The binder, a nanobody, covered a mostly helical surface of a plasmid stabilization protein from Hyphomicrobiales, where hydrophobic side chains lay among charged and polar ones.

Target sequence: MSKVRFLAFARTNLVDILGHVTEISGSLTTAQGFVARLRRQCHRLARLPGRLGRSRPELQSDLRSFPCESYVIFFRYEAGTVEIVAMLHASRDPGPHLTDHPSSE

Starting nanobody: QVQLQESGGGLVQAGGSLRLSCAASGYTSTFEFMGWYRQAPGKEREFVAAITSGGRTWYADSVKGRFTISRDNAKNTVYLQMNSLKPEDTAVYYCAAVYWEGDWLDPYWGQGTQVTVSS

Co-folded model of the target and the binder:
């Protein structure tokens, strides 16, 4: 029912994750599998009932977060769409990346 | 129908240099991620180097300081400058490219180019 839309920053994050996992595993196939698992979780946020994740109004007013593997998915619910704003490693401070950060295509 | 064409392989003496190229055709999009992998006889294919459209790079430890990856986005081409070559660098070098096709990051592989480093 709900659609998933990856914003430009999130697309860049996924490519960077692909590169990082390729480097540490030595395998593009392994890295694709990892990125696919992150993408699958994003689709579950859109399919499952209710408003999932933790509200993050200190970052952006309608932003939510959901942990997945060693990353955190930042997203919002927008009129029948789940917008994926960012995917950042769990050890990173999201503030510099998301506070007043324009989420552009 | 994306096609990747590797070139620049060959025979070189240890300590020498080679420059590999991988040109992508069949689409007009800029690749998000391009990289080099190599496979020596009897071994698994291993990562060598990769670069994003934005210029971020990664290298295998075994090639850091000796190999440099670069790209020309206008030509959809990636280069691997290989310096201080060693016999253990002998392998078939494969180019791989990944880009967004809709919501998917799909990889495409070249056919490979042989690099042989003689002592």
């Amino acid at each position: 029912m709900s659609k998933v839309r990856f914003l430009a920053f999130a697309r860049t994050n996924l490519v960077d994750i692909l590169g990082h996992v390729t480097e540490i595993s030595g395998s593009l196939t392994t890295a694709q599998g990892f990125v696919a698992r992150l993408r699958r979780q994003c689709h579950r946020l859109a399919r499952l009932p209710g408003r999932l994740g933790r509200s993050r109004p200190e970052l952006q007013s309608d932003l939510r977060s959901f942990p997945c593997e060693s990353y955190v998915i930042f997203f919002r619910y927008e009129a029948g769409t789940v917008e994926i704003v960012a995917m950042l490693h769990a050890s990173r401070d999201p503030g510099p990346h998301l506070t007043d950060h324009p989420s552009s295509e | 129908q994306v096609q990747l064409q590797e070139s620049g392989g060959g025979l070189v003496q240890a300590g020498g240099s080679l420059r590999l190229s991988c040109a992508a055709s069949g689409y007009t999009s800029t690749f998000e991620f391009m990289g080099w992998y190599r496979q020596a006889p009897g071994k698994e294919r291993e990562f060598v180097a990769a670069i994003t459209s934005g210029g971020r790079t990664w290298y295998a430890d075994s090639v850091k300081g000796r190999f440099t990856i670069s790209r020309d986005n206008a030509k959809n081409t990636v280069y691997l400058q290989m310096n201080s070559l060693k016999p253990e660098d002998t392998a078939v070098y494969y180019c791989a490219a990944v880009y967004w096709e809709g919501d998917w990051l799909d990889p495409y592989w070249g056919q490979g180019t042989q690099v042989t480093v003689s002592s």

Numbering is sequential along each chain and follows no antibody scheme. The target's L14, V15, L18 and L28 formed the hydrophobic part of the site, accompanied by basic R11 and R39 and acidic D16 and E23. The nanobody met them with its three binding loops, CDR1 to CDR3, and part of its framework. All structures and binding outcomes here were predicted by computation, and none was measured.

## Design 1: position 33

Changing F to L at position 33, in CDR1, was expected to help greatly. Phenylalanine had rested against target L18 and G19, whereas leucine touched only L18. Elsewhere, binder L105 gained contact with target L14 and lost its backbone hydrogen bond to Q32. The smaller side chain may have let the nanobody settle more comfortably against the helix. The substitution was kept.

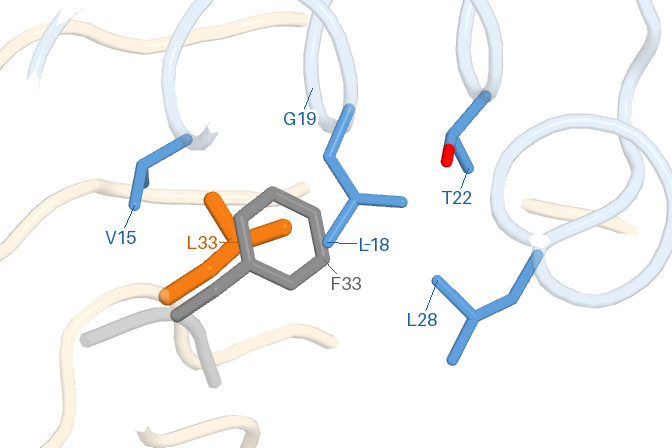
F to L at position 33, with the old side chain gray, the new one orange, and target V15, L18, G19, T22 and L28 blue. Throughout, dashed lines are the polar contacts of just the one model drawn; the text counts only contacts that most of the models share.

## Design 2: positions 59 and 96

Together, Y to F at position 59 and A to D at position 96 were expected to hurt, and both were dropped. In CDR2, a marginal contact with target E23 became a backbone hydrogen bond. In CDR3, aspartate only grazed target L28, as alanine had. A charge near that leucine may have been costly, although it was not tested alone.

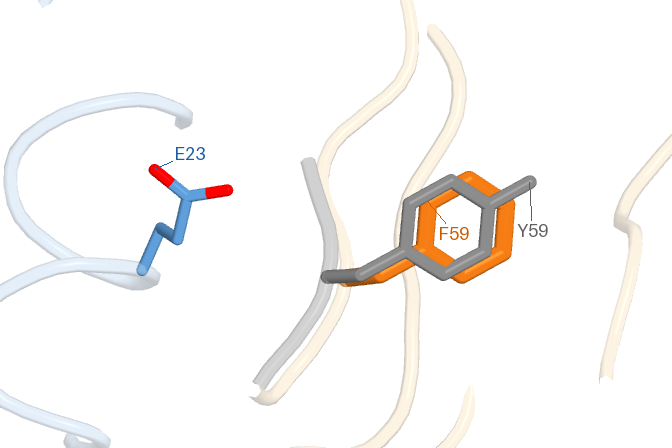
Y to F at position 59, beside target E23.

## Design 3: positions 54 and 104

With G to R at position 54 and W to I at position 104, the nanobody was expected to be a stronger binder. The CDR2 glycine had made no lasting contact, but arginine lay against target T12 and formed a salt bridge with D16. In CDR3, isoleucine merely brushed target R39, like the tryptophan before it. The new contacts offered a plausible explanation, but the gain belonged to the pair, and both were carried forward.

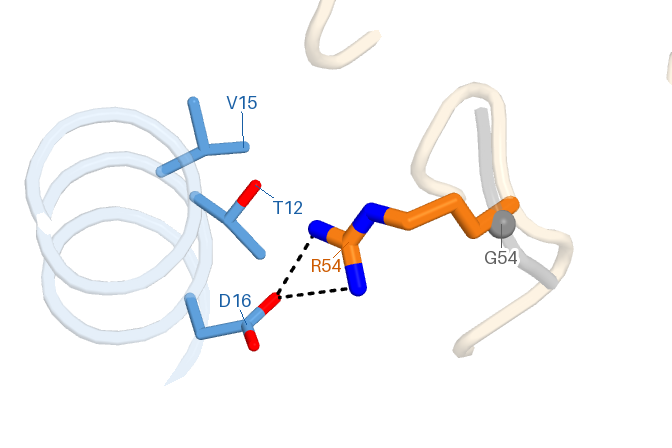
G to R at position 54, with target T12, V15 and D16.

## Design 4: positions 96 and 105

Substituting A to I at position 96 and L to M at position 105 was expected to hurt badly. Binder L105 had nestled among target L14, V15 and L18, but methionine reached only L14, and position 96 lost its faint touch on target L28. Some contacts formed elsewhere, while binder F47 lost its backbone hydrogen bond to target G26. Poorer filling of the hydrophobic patch probably contributed. Neither substitution was kept.

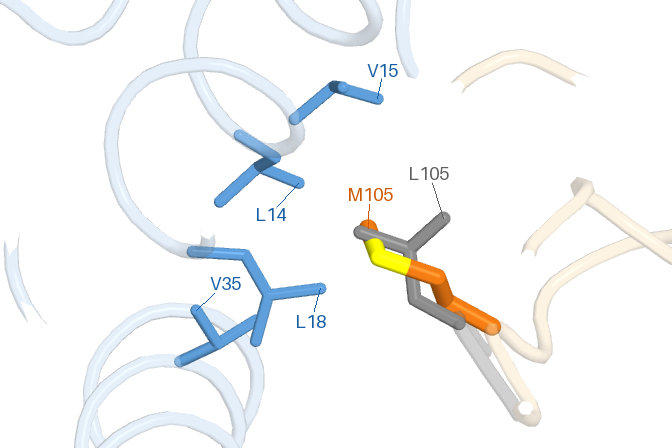
L to M at position 105, with target L14, V15, L18 and V35.

## Design 5: position 107

The design with P to L at position 107 was expected to be a weaker binder than the best design so far. Both residues contacted target L28 and Q32, but binder W100 lost target V15, and binder L105 lost target L18. Proline, which was retained, may have supported the shape of CDR3 better than leucine did.

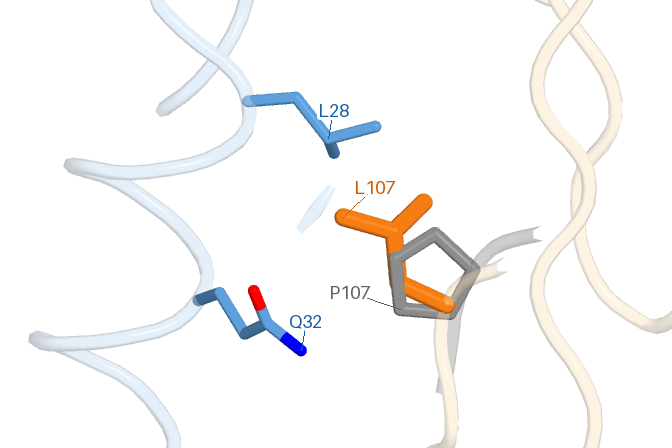
P to L at position 107, beside target L28 and Q32.

## Design 6: positions 31 and 100

Combining F to P at position 31 with W to Y at position 100 was expected to help, and both were kept. In CDR3, tyrosine preserved tryptophan's contacts with target R11 and V15, gave up L14, and added a hydrogen bond to the R11 backbone. Binder T52 gained contact with target V15. Position 31 had no stable contact before or after, so the benefit could have come from the hydrogen bond, a stiffer CDR1, or both.

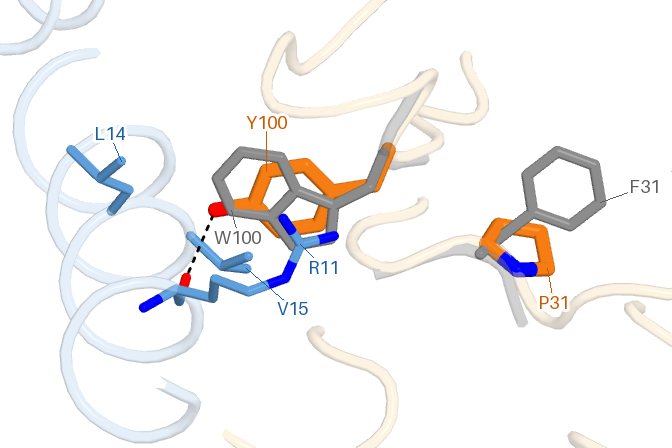
W to Y at position 100 and F to P at position 31, with target R11, L14 and V15.

## Design 7: positions 58 and 103

A much weaker binder was expected from W to K at position 58 with D to L at position 103. Binder W58 had spanned target D16, G19, H20 and E23, while binder D103 had touched target F6 and formed a salt bridge with R11. The variant could not be placed reliably on the target and was discarded. Losing either the broad ring or the charge pair could have been responsible.

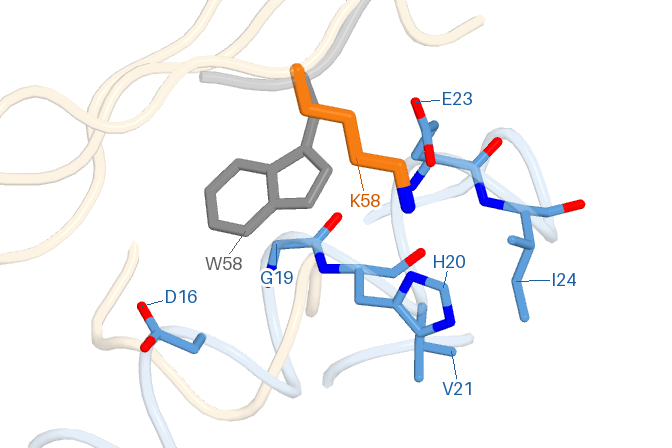
W to K at position 58, laid onto the earlier design's pose, near target D16, G19, H20 and E23.

## Design 8: position 106

Changing D to K at position 106 was expected to make little difference, and it was not adopted. Neither side chain engaged the target steadily, which probably explains why this CDR3 position tolerated a reversal of charge.

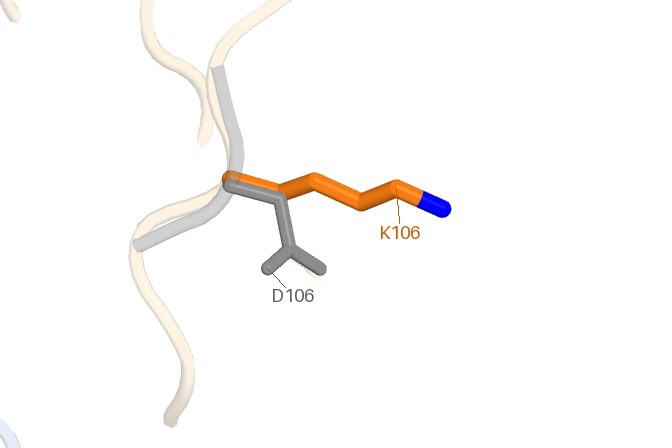
D to K at position 106, with no target residue close enough to draw.

## Design 9: positions 32 and 33

The CDR1 substitutions E to L at position 32 and L to V at position 33 were expected to hurt severely and were dropped. The original residues had contacted target V15 and L18, respectively. No dependable arrangement of the new complex emerged, so contacts could not show which substitution mattered.

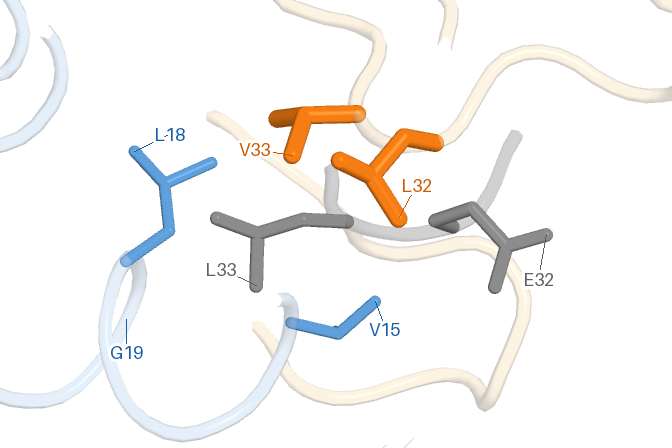
L to V at position 33 and E to L at position 32, with target V15, L18 and G19.

## Design 10: positions 33 and 102

With L to Q at position 33 and G to A at position 102, the design was expected to be a weaker binder. Glutamine only skimmed the patch around target L18, and alanine lacked glycine's backbone hydrogen bond to target R11. That arginine also lost its bonds to binder Y100 and D103, though it gained a salt bridge with binder E32. Either a polar group on the patch or a disturbed CDR3 could explain the result. Neither change was retained.

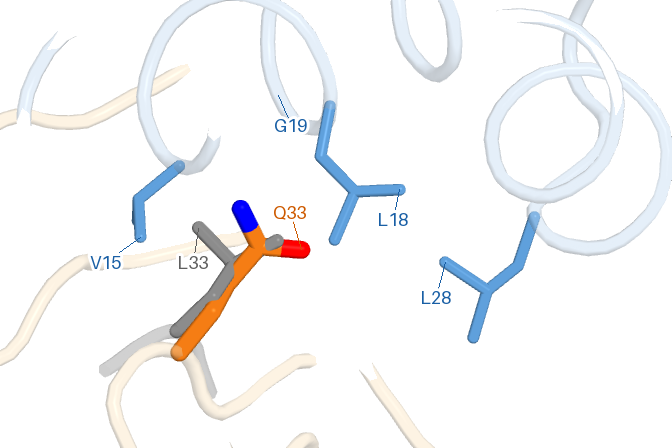
L to Q at position 33, with target V15, L18, G19 and L28.

## Design 11: position 59

Substituting Y to N at position 59 left expected binding about the same. Both residues had only glancing contact with target E23, suggesting that the ring added little. Tyrosine stayed.

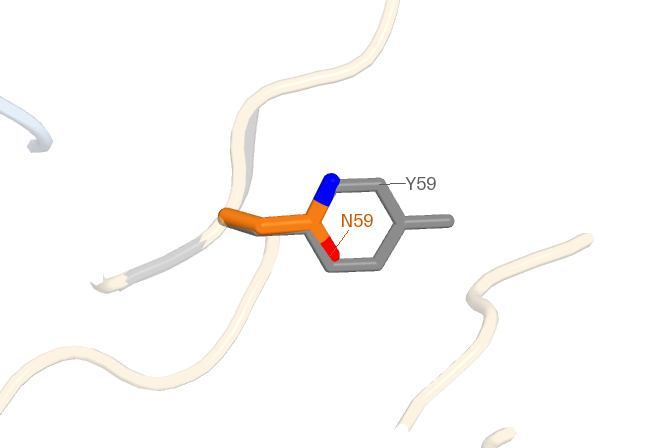
Y to N at position 59, with no target residue near enough to draw.

## Design 12: positions 104 and 107

Together, I to E at position 104 and P to D at position 107 were expected neither to help nor to hurt. Both positions kept their target partners, with glutamate adding a salt bridge to R39 and aspartate a hydrogen bond to Q32. Losses elsewhere, including that between binder L105 and target L18, may have offset these gains. The pair was not adopted.

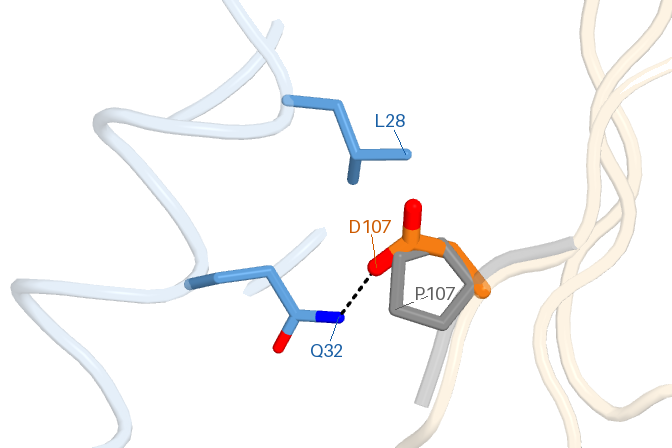
P to D at position 107, beside target L28 and Q32.

## Design 13: positions 56 and 105

Pairing R to D at position 56 with L to I at position 105 was expected to hurt greatly, and both were discarded. Binder R56 had formed a salt bridge with target D16, which aspartate would tend to repel. Isoleucine, branching nearer the backbone, might also have fitted target L14, V15 and L18 less well than leucine. Both explanations remained tentative because the modelled complex was uncertain.

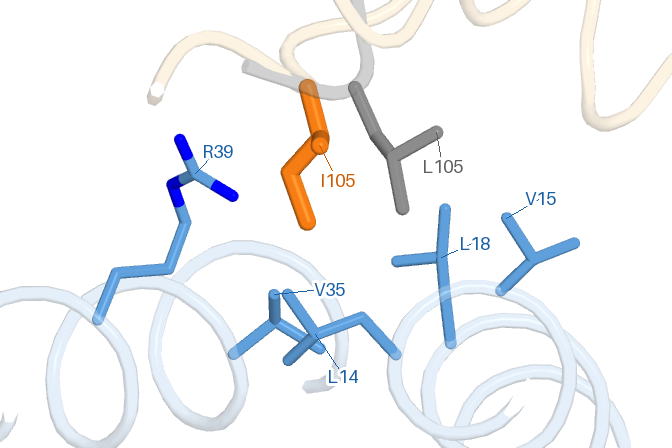
L to I at position 105, with target L14, V15, L18, V35 and R39.

## Design 14: positions 54 and 59

The design with R to Y at position 54 and Y to V at position 59 was expected to roughly match the best design so far, and did not replace it. Tyrosine lay against target T12 and D16, with hydrogen bonds apparently compensating for arginine's salt bridge. Position 59 still hardly reached target E23.

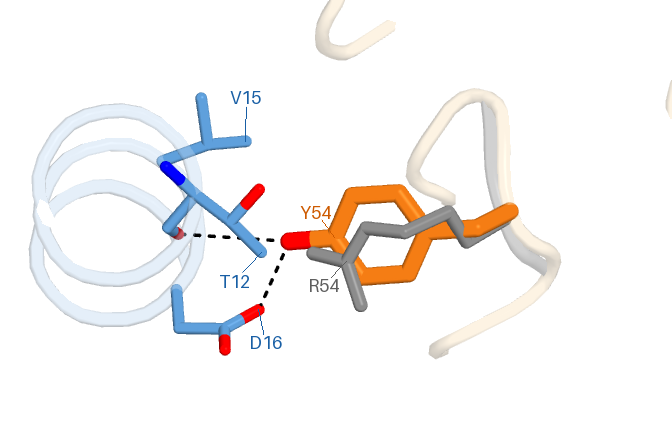
R to Y at position 54, with target T12, V15 and D16.

## Design 15: positions 33 and 104

Little change was expected from L to T at position 33 with I to M at position 104, and neither was kept. Methionine contacted target R39 as isoleucine had. Threonine lost target L18 and only brushed V15, suggesting that modest size mattered more at position 33 than contact with L18.

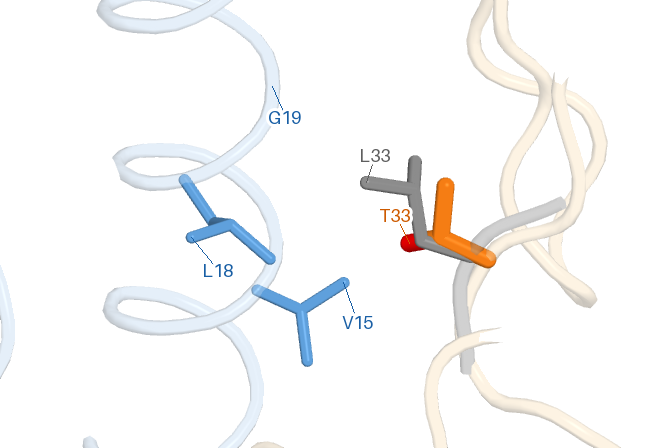
L to T at position 33, with target V15, L18 and G19.

## Design 16: position 58

On its own, W to E at position 58 was expected to give a far weaker binder, and no reliable placement was found. The substitution removed a flat ring from the helix around target G19 and H20, and probably brought a negative charge near D16 and E23. Since the design with lysine here also fared poorly, loss of the ring was a likelier common cause than charge. Tryptophan stayed.

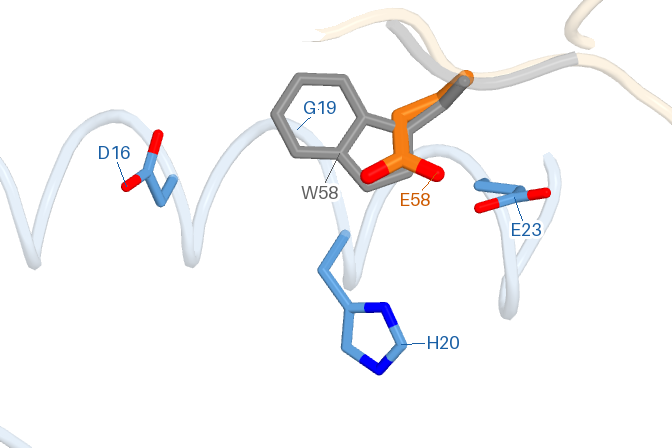
W to E at position 58, with target D16, G19, H20 and E23.

## Design 17: positions 103 and 104

Changing D to E at position 103 and I to E at position 104 was expected to be roughly neutral. Binder E103 still touched target F6 but exchanged the R11 salt bridge for a hydrogen bond to H43, while binder E104 paired with target R39. The gains and losses seemed to balance, and the pair was not kept.

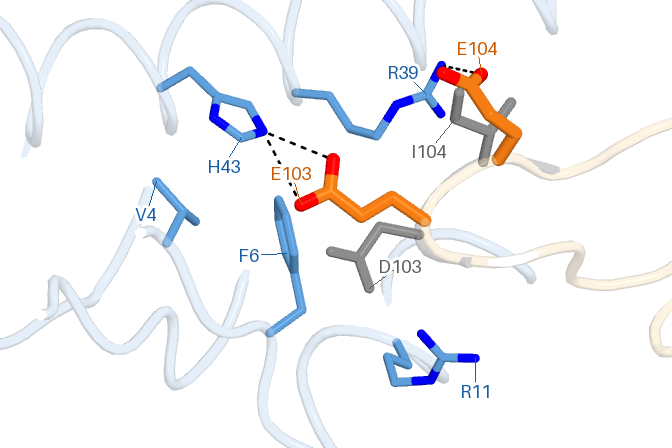
D to E at position 103 and I to E at position 104, with target F6, R11, R39 and H43.

## The resulting nanobody

Design 6 was the best overall and was expected to be a much stronger binder than the start. Its substitutions gave it P31, L33, R54, Y100 and I104.

Final sequence: QVQLQESGGGLVQAGGSLRLSCAASGYTSTPELMGWYRQAPGKEREFVAAITSRGRTWYADSVKGRFTISRDNAKNTVYLQMNSLKPEDTAVYYCAAVYYEGDILDPYWGQGTQVTVSS

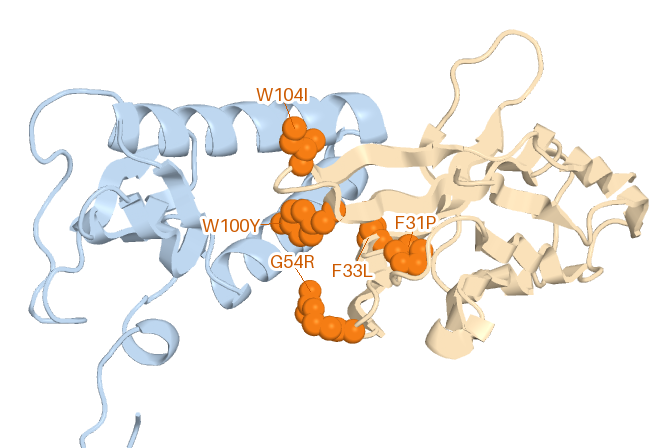
The whole final complex, with the target pale blue, the binder pale orange, and side chains that differ from the start as orange spheres.

Against this target, the predictions favored a broad aromatic ring at binder position 58 and a side chain smaller than phenylalanine at 33, both supported by single substitutions. Paired substitutions suggested leucine at 105 for the hydrophobic patch, and arginine at 56 with arginine or tyrosine at 54 for target D16. They also pointed to binder Y100, G102 and an acidic residue at 103 around target R11 and F6. Framework Y37, F47 and W109 covered the region around target T22 and L28 but were never varied.

Binder positions 59, 104 and 106 tolerated varied chemistry, and added polar bonds did not guarantee stronger predicted binding. The predictions argued most directly against glutamate at 58 and leucine at 107 and, less certainly, against an acid at 56, larger residues at 96 or 102, or a reshaped side chain at 105.